# Mutational analysis of a minibinder against a clostridial helix-turn-helix protein

The target was a sigma factor-like helix-turn-helix DNA-binding protein from Clostridium, and the binder was a 92-residue minibinder.

Target sequence: MIVKNILEEYRENKRRLIFLEKELQYINKNTEDIGAVQLTEKTGVTNKVNNNIENKYIRKEVEIESIVNEINYLKYVIELAEFYISIADTEEEQDLLKYRYQSGWKMSRIATRVNLSESGVRMKLERALKKIDKIVDLNNMKYIKGLGA

Starting binder sequence: SIEELAEEFEEMLKNGASVEELQAFTESLTKDEQIEVAKELGVKDEIRQNMFFFMVINAYLAALVRAEDSGDDSSDAKGAFDLAKVLRFLNR

Co-folded model of the target and the binder:
Amino acid sequence: MIVKNILEEYRENKRRLIFLEKELQYINKNTEDIGAVQLTEKTGVTNKVNNNIENKYIRKEVEIESIVNEINYLKYVIELAEFYISIADTEEEQDLLKYRYQSGWKMSRIATRVNLSESGVRMKLERALKKIDKIVDLNNMKYIKGLGA
Amino acid sequence: SIEELAEEFEEMLKNGASVEELQAFTESLTKDEQIEVAKELGVKDEIRQNMFFFMVINAYLAALVRAEDSGDDSSDAKGAFDLAKVLRFLNR
């Protein structure tokens, strides 16, 4: 179930996004510091760029590109998860999904909150996910068949 | 123009266009045009601008499915679907 997988990864994706955004800031700061030092140290007799320096900048650019690509992917799947919850059939279903997937509550805590058994909560959550998955599947089927793409 | 494309899309939603018609309209636009239409309609975030048409069409289909399942099938997606609500979500 594609919708369930997106929602199950939500909290980890949010934590990883925060981590990567901080890592990118750190890398950009260190690149600026290294660049400034290298500019001031280019007082030598020759203007020839050192191959080690050039290779370091190339590896930095590849690393930054990889981090930026992952950041964009994480933003996309986080937005997708929040959107899927927003189209839940009822406010009750939306709240259950938020408790489970956004807040990370265990079934026992959710059950106490909504005055149901744990099995009752599990059944309502699975029903909610199935309804959302149906909508997404219907759109995907029409998109592919209707446009040949 | 982007303003004309945005008006056409809004009108399709208001008049109860089919999901296939909405998908065809979306496919007729370049990604840049889709993003600019989202901006014209008030979506501020870049990621959400990119996802705008996907999200609106899925929300529209959700409203159609709910209307069908309720047994009160006026078949009027115009009455069940609310673009302003989707735009508020996209700017949360």

The largely helical site on the target combined a hydrophobic surface (Y76, L80, F83, I87, I135 and L138) with charged and polar residues (K75, E79, E82, S86, D89 and N139). The binder's fourth helix lay across it, presenting I47, R48, M51, F54, M55, N58, L61, A62 and R66. Binder Q23 and the C-terminal residues F89 and R92 completed the interface.

All structures and effects reported here were computed, not measured. Each variant was compared with the reference, meaning the best design up to that point. Mutations always refer to the binder.

## R48M

In this binder, R48M was predicted to reduce binding sharply. Binder R48, on helix 4, had formed a salt bridge with target E79. Methionine still lay against E79 but could not pair with its charge, and binder M51 and M55 also lost contact with it. A long side chain without the positive charge appeared insufficient.

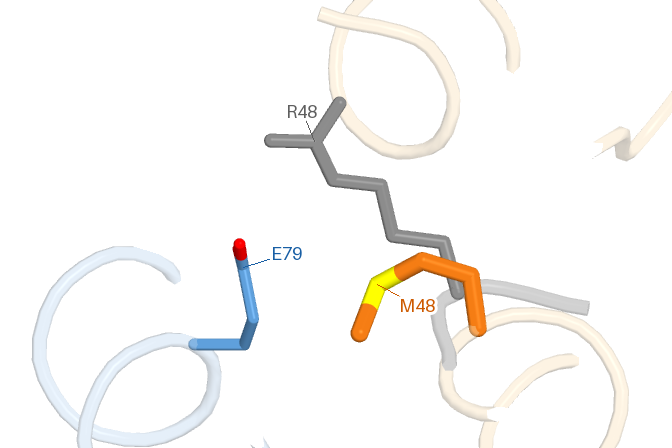
R48M beside target E79, with the old side chain in gray, the new one in orange and the target in blue. In every panel, a dashed line is a polar contact in that particular model; the text counts only contacts that most of the models share.

## I47T and R48E

With I47T and R48E in place, the target was predicted to be engaged far less well than by the reference. Binder T47 kept the contact with target K75, but E48 replaced the salt bridge with a negative charge close to target E79. Repulsion was a plausible cause, consistent with R48M, although the threonine's share could not be separated.

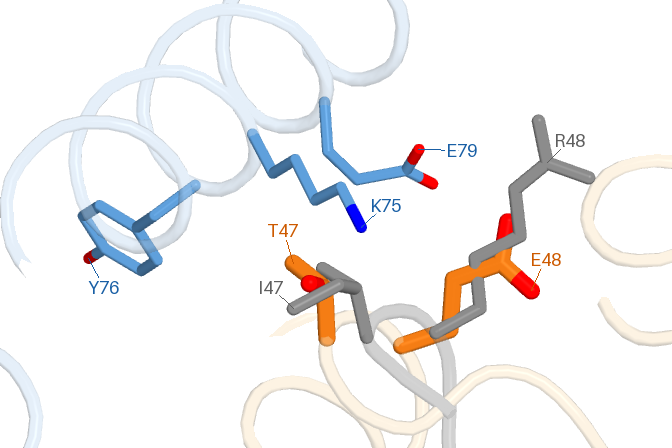
I47T and R48E with target K75, Y76 and E79.

## E46D and I47L

Incorporating E46D and I47L boosted the predicted affinity. Binder position 46 made no persistent contact as either acid. At position 47, isoleucine had touched only target K75, whereas leucine, which branches farther from the backbone, also reached Y76 and E79. Binder R66 gained a hydrogen bond to the backbone of target D89. The broader packing offered a likely explanation, though neither mutation was tested alone. Both were carried into the new reference.

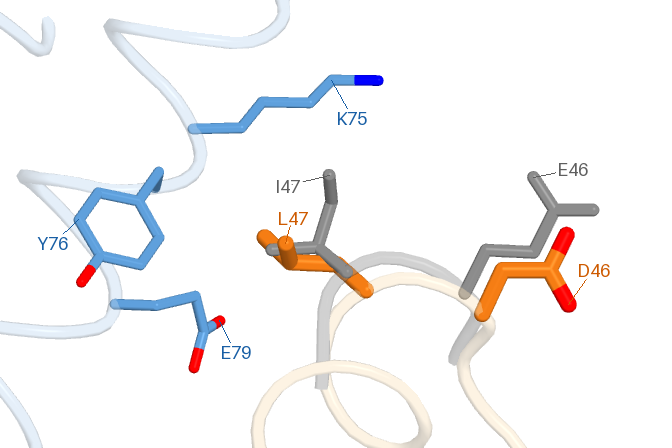
I47L and E46D with target K75, Y76 and E79.

## L5Y

Carrying L5Y, the binder was expected to bind much like the reference. Position 5, on helix 1, had no lasting contact with the target before or after. The backbone hydrogen bond from binder R66 to target D89 disappeared without evident cost. The mutation was not retained.

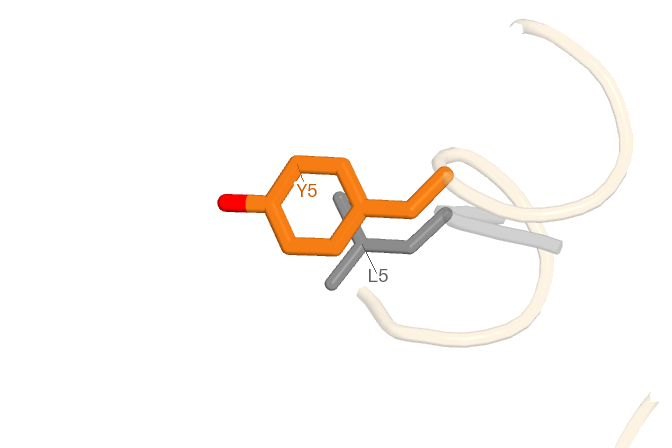
L5Y, with no target residue close enough to be drawn.

## F89I and R92I

The computed effect of F89I and R92I on binding was strongly negative. Binder F89, on helix 6, had rested against target E82, F83 and S86, while the terminal R92 had formed salt bridges with target E79 and E82. Neither isoleucine maintained contact. Aromatic packing and charge pairing were removed together, so their individual importance remained unresolved.

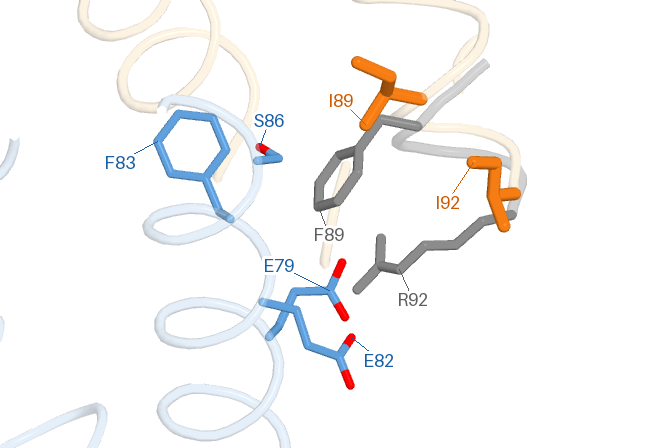
F89I and R92I with target E79, E82, F83 and S86.

## F54N and I57V

In this binder, F54N and I57V left predicted binding essentially unaltered. Binder F54 had covered target L80 and F83, whereas asparagine hydrogen-bonded to target N139. Binder V57 also settled against N139, which isoleucine had only grazed. The new contacts may have offset the lost hydrophobic ones, or F54 may have contributed little. The reference was kept.

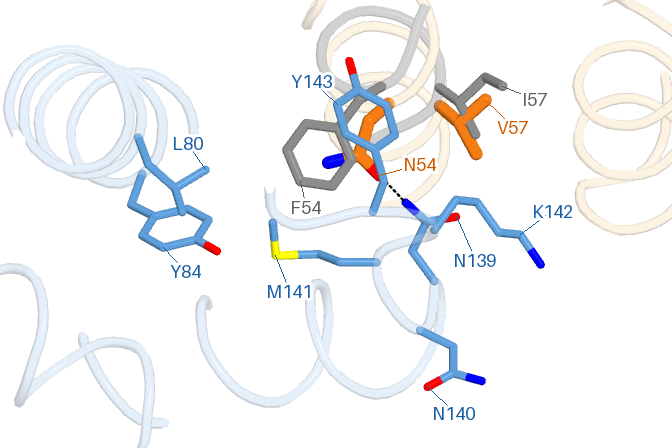
F54N and I57V near target L80, Y84 and N139 to Y143.

## M55F

With M55F in place, the modelled binder engaged the target less well than the reference did. Both side chains contacted target F83, so the ring added no new partner, and neighbouring binder F54 lost its own contact with F83. Flexible methionine probably shared this surface more easily than a rigid ring.

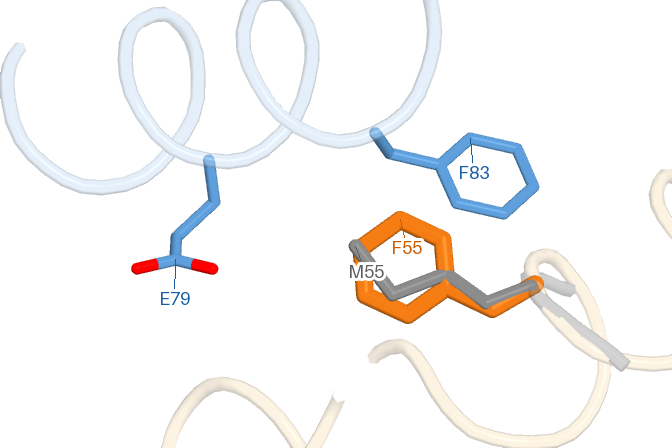
M55F with target E79 and F83.

## F89R

Incorporating F89R greatly reduced the predicted affinity. Arginine touched only target S86, giving up the packing on E82 and F83, and formed no salt bridge despite the nearby acids. Binder R92 also ceased to pack against E82. This single mutation showed that the prediction depended on F89, probably because its flat ring covered the target helix.

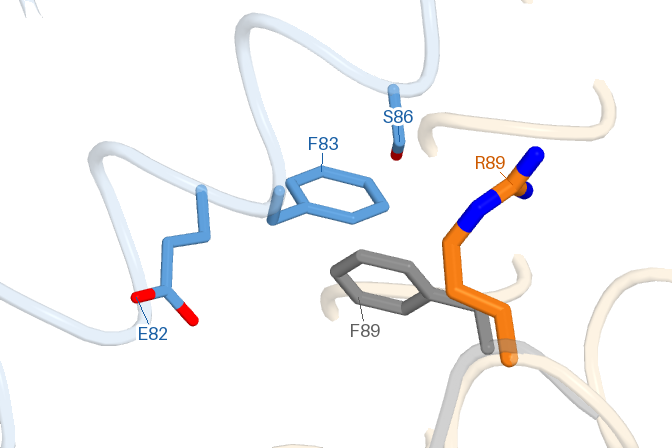
F89R with target E82, F83 and S86.

## A59E

Carrying A59E, the binder was predicted to bind far worse than the reference. The small binder A59 had sat against target F83, whereas glutamate contacted I87. Binder R66 lost its packing and backbone hydrogen bond with target D89, and binder F89 lost contact with target E82. A larger, charged group on this hydrophobic surface probably disturbed the surrounding fit.

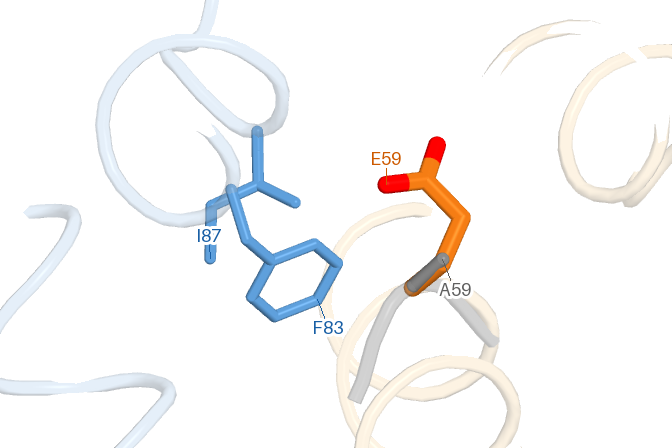
A59E with target F83 and I87.

## M51V and A62V

The effect of M51V and A62V on predicted binding was strongly negative. Binder M51 had spanned target Y76, E79 and L80, and A62 had lain against target I135. The variant could not be placed reliably on the target, so its contacts were unknown. Valine could have been too short at 51 or too bulky at 62, and its β-branching is also unfavourable in helices.

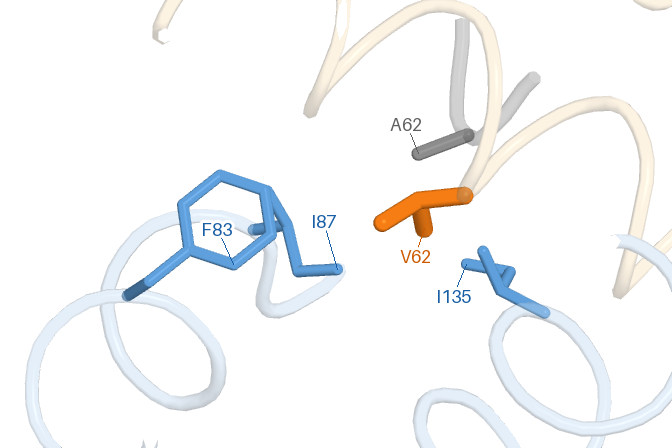
A62V, laid onto the reference pose, with target F83, I87 and I135.

## M55W and L61A

In this binder, M55W and L61A markedly weakened predicted binding. Tryptophan extended the contact at position 55 from target F83 to E79 and L80, but binder R48 lost packing on E79, and M51 on E79 and L80. Meanwhile, alanine gave up leucine's contacts with target I135, L138 and N139. Crowding at 55, as suspected for M55F, and a gap at 61 could each have contributed.

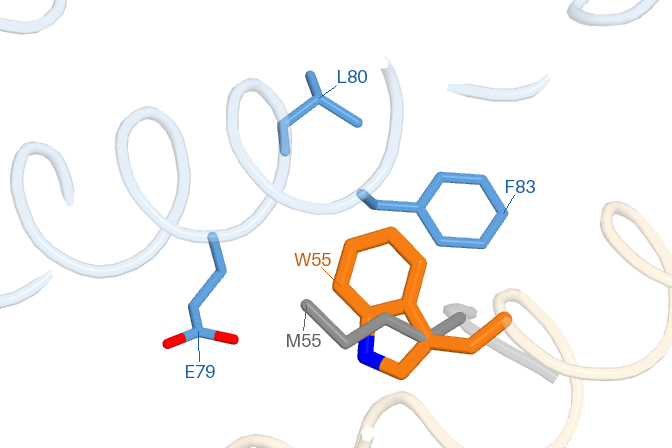
M55W with target E79, L80 and F83.

## L61W

With L61W in place, the target was predicted to be engaged about as well as by the reference. Tryptophan kept leucine's contact with target I135 but not those with L138 and N139, and the backbone hydrogen bond from binder R66 to target D89 was lost. A large hydrophobic residue on I135 may have sufficed. Leucine was retained.

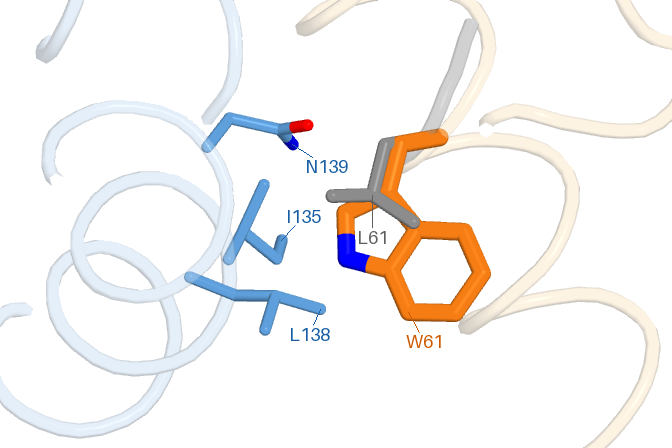
L61W with target I135, L138 and N139.

## L47E and N58L

Incorporating L47E and N58L lowered the expected affinity substantially. Binder E47 formed a salt bridge with target K75 but lost leucine's packing on Y76 and E79. Binder L58 added target Y84, I87, I135 and V136 to asparagine's contacts with F83 and N139, while binder F54 lost F83. Neither the new charge pair nor the wider packing rescued the variant. Lost coverage at 47 or crowding at 58 could have been responsible.

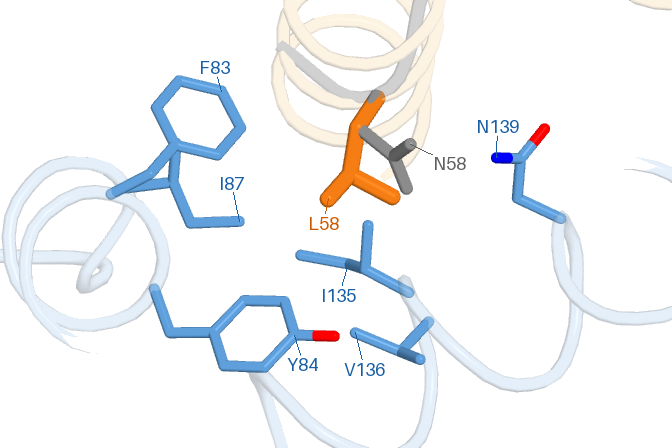
N58L with target F83, Y84, I87, I135, V136 and N139.

## V65I and R66Q

Carrying V65I and R66Q, the binder was predicted to bind like the reference. Binder V65 had only brushed target L138, whereas isoleucine rested on I135. Binder Q66 lost the salt bridge with target D89 but still lay against it, and hydrogen-bonded to the backbone of I87 instead of A88 and D89. The salt bridge was either dispensable or compensated for. Neither mutation was kept.

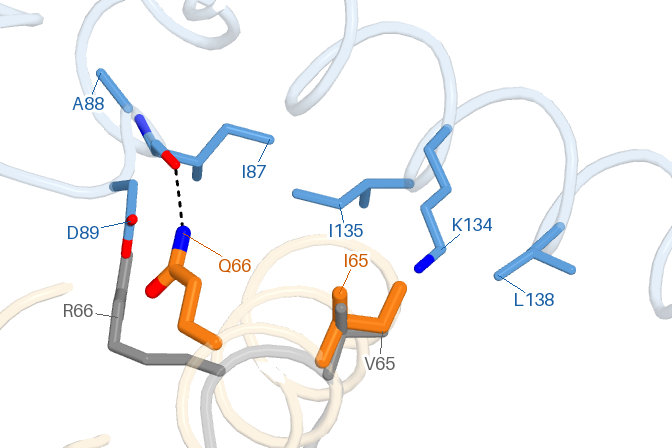
R66Q and V65I with target I87, A88, D89, K134, I135 and L138.

## N58T

The predicted effect of N58T on binding was positive. Threonine preserved the packing on target F83 and formed a hydrogen bond with target N139, which asparagine had merely touched. With both a methyl and a hydroxyl group, this compact residue appeared to suit the boundary between hydrophobic and polar surface. Binder R66 again lost its backbone hydrogen bond to target D89. This variant became the reference.

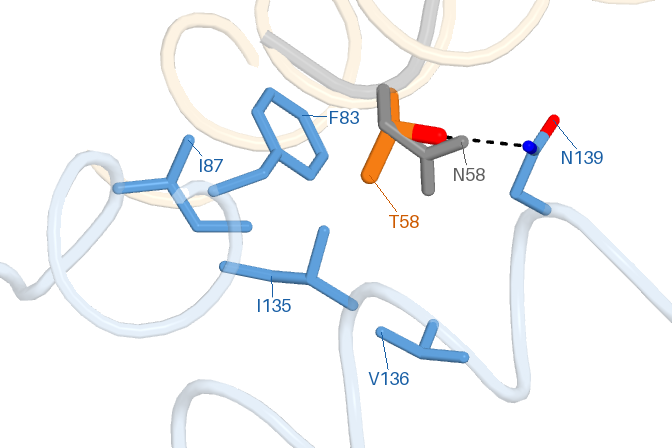
N58T with target F83, I87, I135, V136 and N139.

## The final design

The best design overall carried E46D, I47L and N58T. It was predicted to bind better than the starting binder, through a confidently modelled interface.

Final binder sequence: SIEELAEEFEEMLKNGASVEELQAFTESLTKDEQIEVAKELGVKDDLRQNMFFFMVITAYLAALVRAEDSGDDSSDAKGAFDLAKVLRFLNR

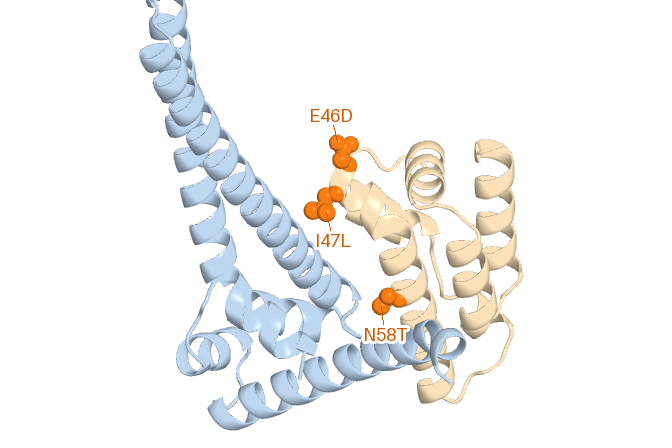
The final complex, with the target in pale blue, the binder in pale orange and the side chains that differ from the start as orange spheres.

## What the target wants from a binder

The predictions favoured a helix with closely fitting hydrophobic side chains, supported by positive charge at target E79. Single mutations gave the clearest evidence, supporting binder R48 opposite target E79, flexible M55 and small A59 against F83, T58 between F83 and N139, and aromatic F89 over E82, F83 and S86.

Paired mutations suggested, less securely, keeping binder L47 and M51 near target Y76, a small residue at 62, and R92 beside target E79 and E82. Binder position 61 accepted leucine or tryptophan against target I135, and positions 54, 57, 65 and 66 tolerated the paired changes tried.

The predictions disfavoured removing the positive charge at binder position 48, placing rings at 55, introducing glutamate at 59 and replacing the ring at 89. Additional contacts were no guarantee of improvement, particularly when a larger side chain came at the expense of its neighbours' packing.